# Fitting a nanobody to a nuclease surface

How can one small protein suit a surface that is both oily and charged? At this site on a PD-(D/E)XK nuclease superfamily protein from Halanaerobium, isoleucines and phenylalanines lie among glutamates, lysines and loop backbone. A binder must cover the nonpolar groups without stranding the polar ones.

Target sequence: MTEAEMVKICYDKFKVNNNYKNIIREVPFLSRSIDMVLVTHKNEIVSIEFKLKNWKQAIKQALDHKNGADRAYICMPEPPTGFNKLFIEELKERGIGLIEFNPADDAINFIIEAEKNDNRWFPNINSLKDIVNRIANKKIFAI

Starting nanobody: DVQLQASGGGSVQAGGSLRLSCVASQNIFGFISVGWYRQVPGSQRERVALIMDDKTFYAGSVEGRFTISRDNAKNSIYLQMNNLKPEDSAVYYCRAQLDGLYWGQGTQVTVSS

Structure prediction before any mutation:
């Protein structure tokens, strides 16, 4: 299973359950691309970084997301050895959530909830909410 | 090493109930996760239920019928299985995660029509 395949499966599942106002892939932010952004019906911005194995890199990327997102998640399959203890500790310490992807049945589970990020350390004209709103409006009018 | 001993399996008719128990060799309070898995011969072991971060998760096939719980004072993990169906027949294993994954010995559950 590739990372792109996992992203597509999760995207399709998030669309089906109608729990989100918008689901956007490959969202530009801070000269990088966020793999997926979920917009809740309460207009919270939820970022998801997808990784198959490299949880250290996933944390670095999710910390970047916290500059704009209300909640940041990492989505990974559980490795054969179980999730690394240091990974779990880092997630809880930094308030980053964990979504488990099960490749056997394509199930997705929010097994650690992200903490709401109420910090606005870096306001500017290109905040993640503005970027997401522009993309969402373009999709509505672009057919 | 963490040692886990599962028990409580047996034979029951469809619609019946069973309660599985798993006793850990040490205090389970510090475990990252605890769960129940099952395996039918020739198939991969599948997760049935999990407790992580005080939240519970269930496979879709058992949701509403099975309940996972733990008793930290007894270092025990339970699976209450209600409204059992023939497709629930399997060897059931408890699993715990601390510094790695630890598995209990299997306990057979057989549900007849």
């Amino acid at each position: 299973m590739t990372e792109a395949e996992m992203v597509k499966i999760c995207y399709d599942k998030f669309k089906v359950n109608n729990n989100y106002k918008n689901i956007i892939r490959e969202v530009p932010f801070l000269s990088r691309s966020i793999d997926m952004v979920l917009v809740t019906h309460k207009n919270e911005i939820v970022s998801i970084e997808f990784k198959l194995k490299n949880w250290k890199q996933a944390i670095k990327q999710a910390l970047d997301h916290k500059n704009g997102a209300d909640r940041a998640y990492i989505c990974m399959p559980e490795p054969p050895t179980g999730f690394n203890k240091l990974f779990i500790e880092e997630l809880k310490e930094r308030g980053i959530g964990l979504i488990e992807f099960n490749p056997a049945d394509d199930a997705i589970n929010f097994i650690i909830e992200a903490e709401k990020n109420d910090n606005r350390w870096f306001p500017n004209i290109n905040s993640l909410k503005d970027i997401v709103n522009r993309i969402a409006n373009k999709k509505i009018f672009a057919i | 090493d963490v040692q886990l001993q599962a028990s409580g399996g047996g034979s029951v008719q469809a619609g019946g109930s069973l309660r599985l128990s798993c006793v850990a060799s040490q205090n389970i309070f510090g475990f990252i996760s605890v769960g129940w898995y099952r395996q039918v011969p020739g198939s991969q072991r599948e997760r049935v239920a999990l407790i992580m971060d005080d939240k519970t998760f269930y496979a879709g096939s058992v949701e509403g019928r099975f309940t996972i719980s733990r008793d930290n004072a007894k270092n025990s993990i339970y699976l209450q299985m209600n409204n059992l169906k023939p497709e629930d027949s399997a060897v059931y294993y408890c699993r715990a995660q601390l510094d790695g994954l630890y598995w209990g010995q299997g306990t057979q559950v057989t549900v007849s029509s």

Numbering runs sequentially along each chain, without an antibody numbering scheme. Every structure here is computed, and each mutation's effect is inferred from the predicted interface rather than measured. Each round mutates the working design, the best so far, and is compared with it.

## 1. R95N

The binder's R95, in the CDR3 loop, forms a salt bridge with target E78. Can a shorter, neutral asparagine stand in?

The modelled interaction gets weaker, and the mutation is dropped. No reliable pose emerges, but asparagine plausibly lacks the reach and charge to pair with E78.

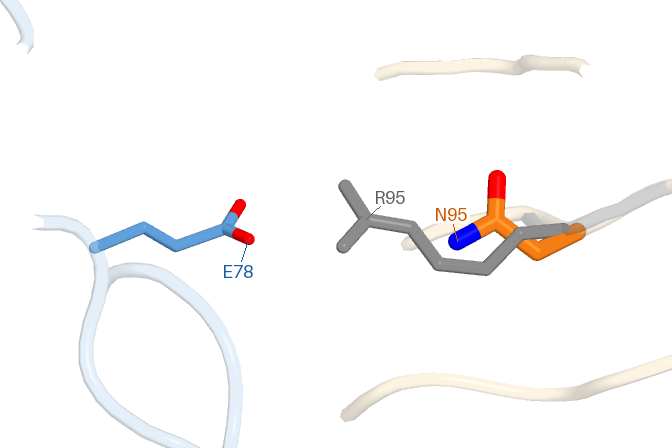
R95N laid onto the earlier pose near E78, with the old side chain gray, the new one orange and target residues blue. Only one of the repeated predictions is pictured each time, with dashes for its possible hydrogen bonds; the description keeps to bonds found in a majority of the models.

## 2. R95S and L101M

Serine now replaces the arginine facing target E78, while methionine replaces CDR3's L101, which rests against target T81 and G82. What does the pair do?

It is predicted to bind more weakly and is set aside. Its placement is uncertain. Losing the salt bridge could suffice, so methionine's own effect remains unknown.

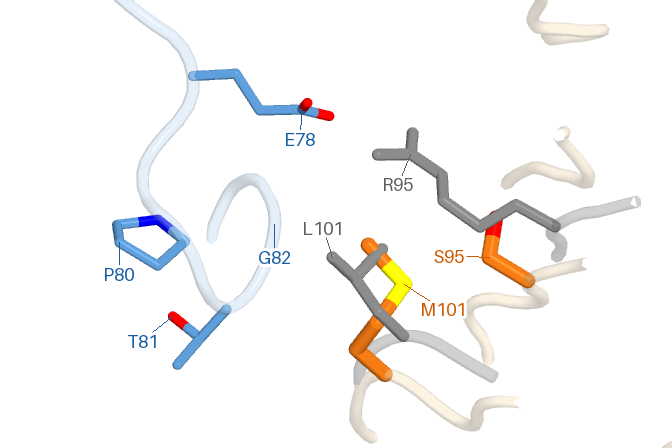
R95S and L101M with target E78, P80, T81 and G82.

## 3. F57I

In CDR2, F57 lies against target strand residues N109, F110 and I111. What happens when its ring becomes a branched aliphatic chain?

Predicted binding becomes much tighter, and F57I enters the working design. I57 keeps N109 and I111 but leaves F110, while binder K55 gains contact with I111. The smaller side chain may let CDR2 settle better against the strand.

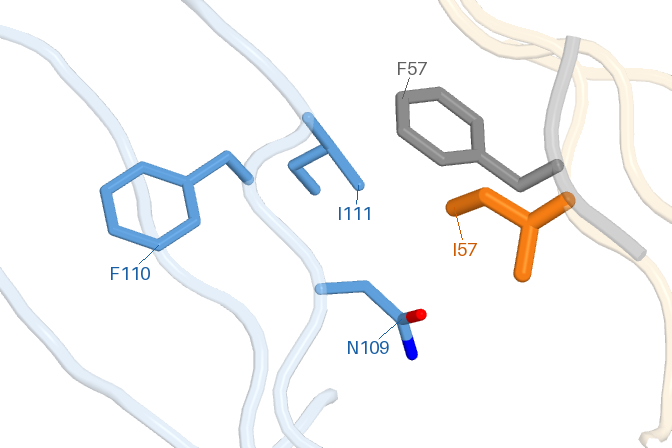
F57I beside target N109, F110 and I111.

## 4. G30D

G30, in CDR1, has no lasting contact with the target. Does an aspartate here matter?

The design is predicted to bind more weakly, so glycine stays. D30 finds no steady partner either, leaving the result unexplained by contacts. The loop may need glycine's flexibility.

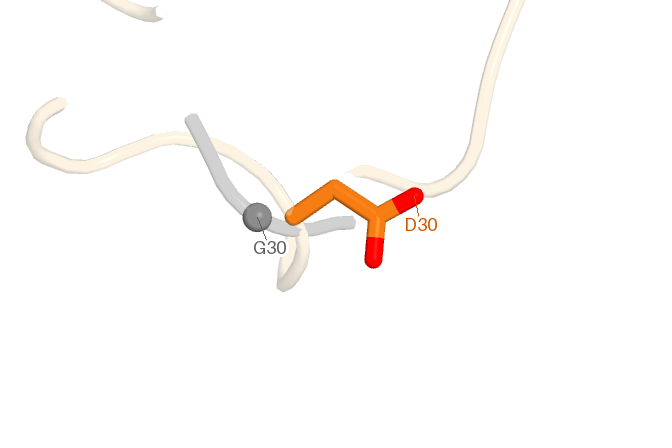
G30D, with no target residue close enough to be drawn.

## 5. K55E

CDR2's K55 lies against target I111 and E113, forming a salt bridge with the latter. What follows from reversing its charge?

The modelled interaction gets much weaker, and lysine is kept. The variant has no dependable pose; the likely cause is repulsion from E113 in place of attraction.

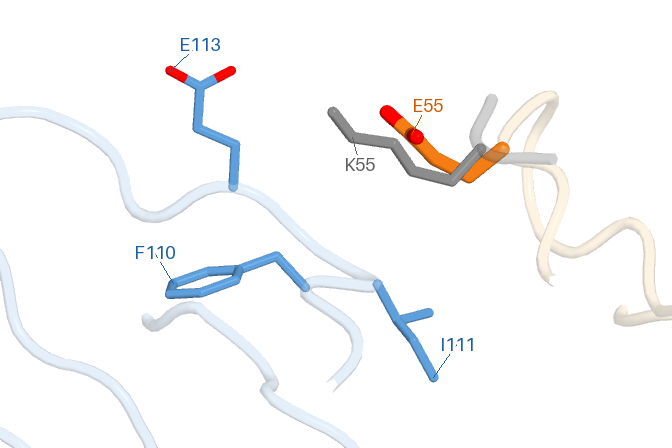
K55E near target F110, I111 and E113.

## 6. R95G and G100K

These mutations remove the arginine paired with target E78 and put lysine at CDR3's G100, which only grazes target T81. Can the positive charge move along the loop?

Predicted binding weakens sharply, and neither is retained. Without a trustworthy pose, their effects are hard to separate, but lysine does not appear to make up for the lost arginine.

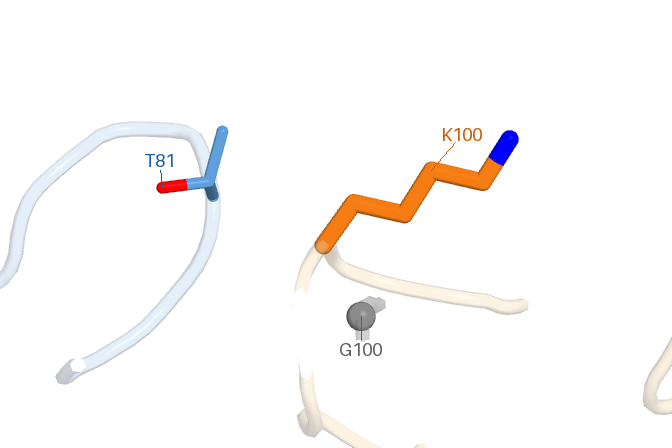
G100K laid onto the earlier pose near target T81.

## 7. L98Y and G100Q

In CDR3, L98 brushes target K85, and G100 brushes T81. What do larger, more polar side chains bring?

The modelled interaction is essentially unchanged, so the working design stands. Y98 still only skims K85, and Q100 has no steady contact. Both positions seem peripheral.

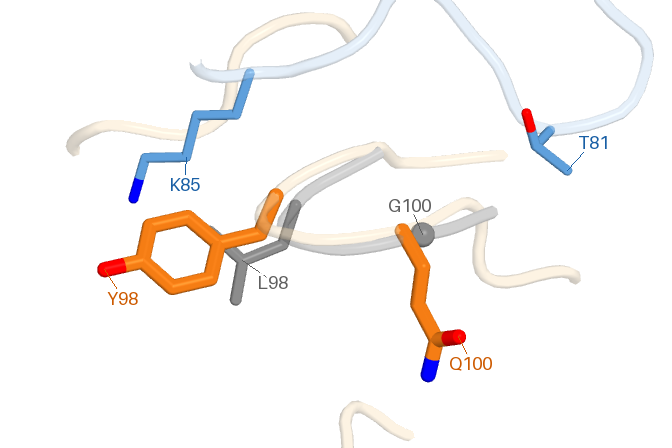
L98Y and G100Q with target T81 and K85.

## 8. I32L and L98R

CDR1's I32 now rests on target K85, the helix residue that L98 grazes. How do leucine at 32 and arginine at 98 fare?

Together they are predicted to bind more tightly, and both carry forward. L32 contacts target I88 instead of K85, while R98 has no consistent partner. The nonpolar match with I88 may help, but neither mutation is tested alone.

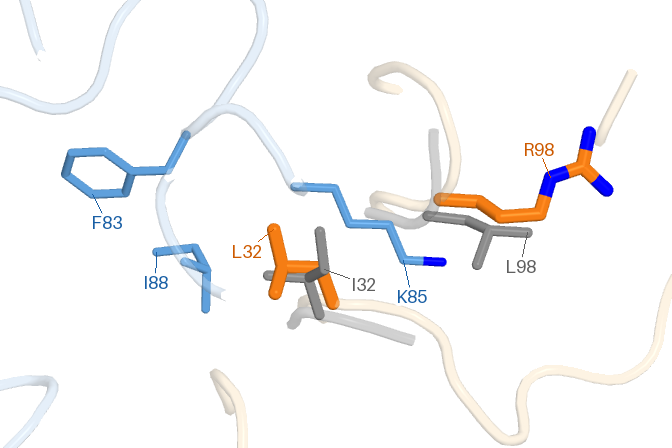
I32L and L98R near target F83, K85 and I88.

## 9. L101F

Binder L101 lies against T81 and G82 in the target's loop. Does an aromatic ring suit that spot?

The modelled interaction weakens greatly, and leucine remains. The pose is unresolved, but a broad, rigid ring may fit poorly so near the loop's backbone.

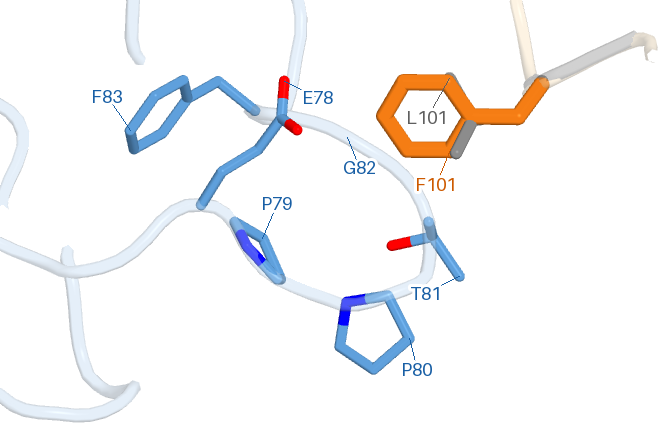
L101F laid onto the earlier pose beside target residues E78 through F83.

## 10. I57S and Q97L

Binder I57 touches target N109 and I111. CDR3's Q97 lies on target G82 and hydrogen-bonds to the backbone of F83. What if the first turns polar and the second nonpolar?

The pair is predicted to bind far more weakly and is discarded. No convincing pose results. Serine offers less packing surface and leucine's side chain cannot hydrogen-bond, so either could be responsible.

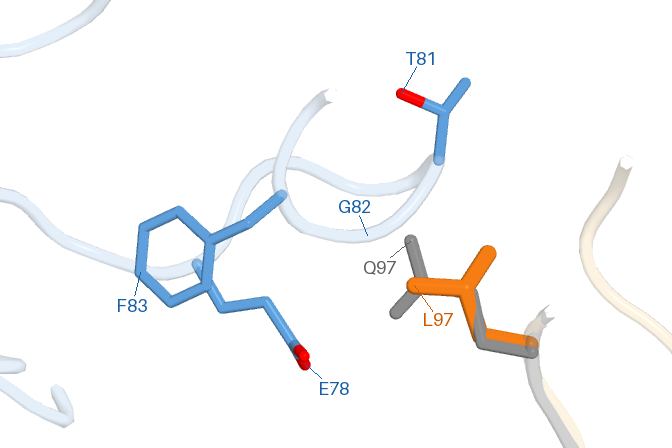
Q97L laid onto the earlier pose near target E78, T81, G82 and F83.

## 11. K55R and I57R

Binder K55 touches target I111 and pairs with E113, while I57 meets N109 and I111. How does CDR2 respond to arginine at both positions?

Its modelled interaction with the target becomes much weaker, and the working design holds. The geometry is uncertain. R55 preserves the charge, but R57 brings a long, charged chain to a partly oily spot; either could disturb the fit.

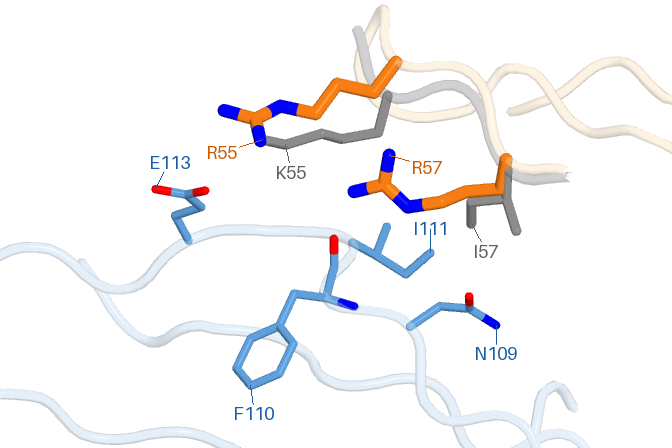
K55R and I57R laid onto the earlier pose near target N109, F110, I111 and E113.

## 12. L101R

Arginine now replaces the leucine against target T81 and G82. Does a flexible, charged chain suit this loop?

Predicted binding is far weaker, so L101 stays. There is no secure pose to inspect. Taken with round 9, this suggests that the spot prefers a compact nonpolar side chain.

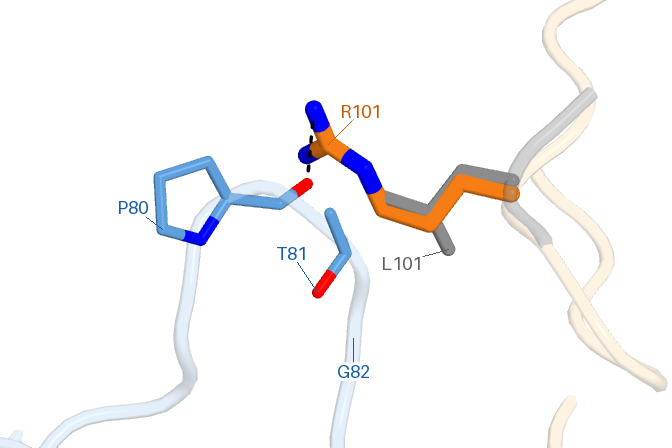
L101R beside target P80, T81 and G82.

## 13. Q97I

Binder Q97 contacts target G82 and the backbone of F83. What does isoleucine do here, with nothing else changed?

The design is predicted to bind much more weakly, and glutamine is retained. Although the pose is unclear, losing the hydrogen bond is a likely cause and would also fit round 10.

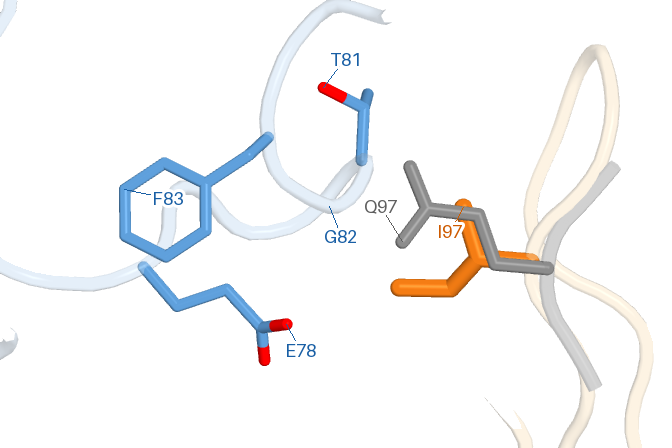
Q97I laid onto the earlier pose near target E78, T81, G82 and F83.

## 14. M52F

CDR2's M52 sits against target F83, I88 and I111. Is there room for phenylalanine?

The modelled interaction gets stronger, and M52F joins the working design. F52 keeps those neighbours and also reaches I112. Its ring probably covers this hydrophobic patch between helix and strand more fully.

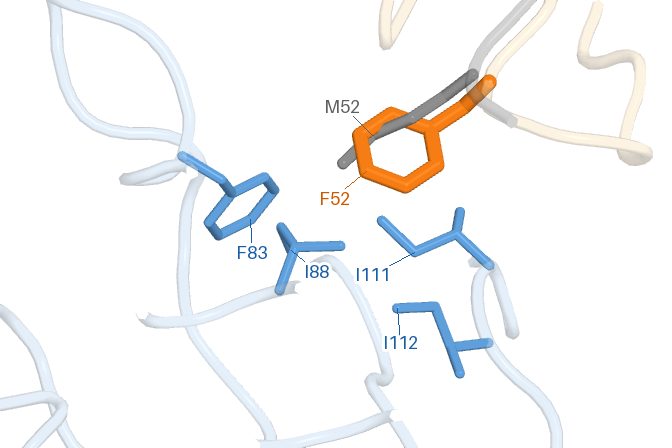
M52F among target F83, I88, I111 and I112.

## 15. Q97F and L101G

Q97 meets target G82 and F83, and L101 meets T81 and G82. What happens when the first gains a ring and the second loses its side chain?

The modelled interaction gets far weaker, and neither mutation is kept. No credible pose appears. The lost hydrogen bond, the lost leucine packing or both could account for it.

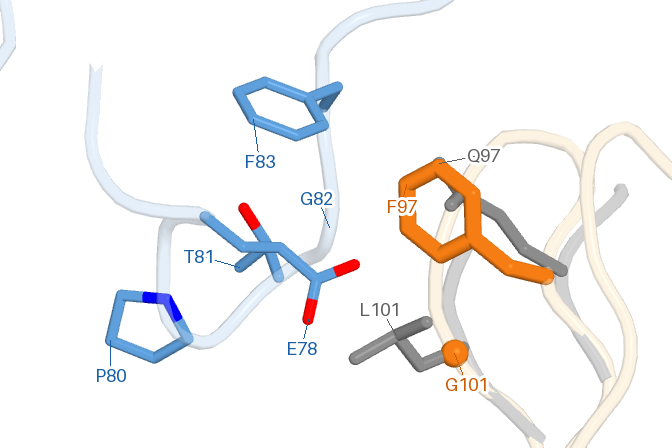
Q97F and L101G laid onto the earlier pose near target E78, P80, T81, G82 and F83.

## What this target wants

The best design carries I32L, M52F, F57I and L98R. It has a confidently modelled interface and is predicted to bind far more tightly than the start.

Final nanobody: DVQLQASGGGSVQAGGSLRLSCVASQNIFGFLSVGWYRQVPGSQRERVALIFDDKTIYAGSVEGRFTISRDNAKNSIYLQMNNLKPEDSAVYYCRAQRDGLYWGQGTQVTVSS

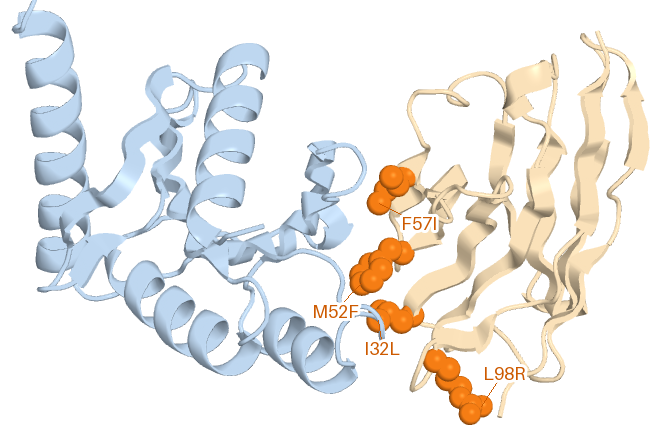
The final complex, with the target pale blue, the binder pale orange and side chains that differ from the start as orange spheres.

The predictions favor nonpolar side chains sized to their spots: phenylalanine at binder position 52 against target F83, I88, I111 and I112, isoleucine at 57 by N109, and leucine at 101 on T81 and G82. Leucine at 32 meets I88, though its benefit cannot be separated from that of R98.

Around these, they favor keeping binder R95 opposite target E78, K55 opposite E113, and Q97 hydrogen-bonded to the F83 backbone. Framework R47 pairs with target E100, and CDR2's D53 with K92, but neither is tested. Position 98 appears more tolerant.

The predictions argue against removing the charge at 95, reversing it at 55, making 97 nonpolar, placing phenylalanine or arginine at 101, and replacing G30 with aspartate.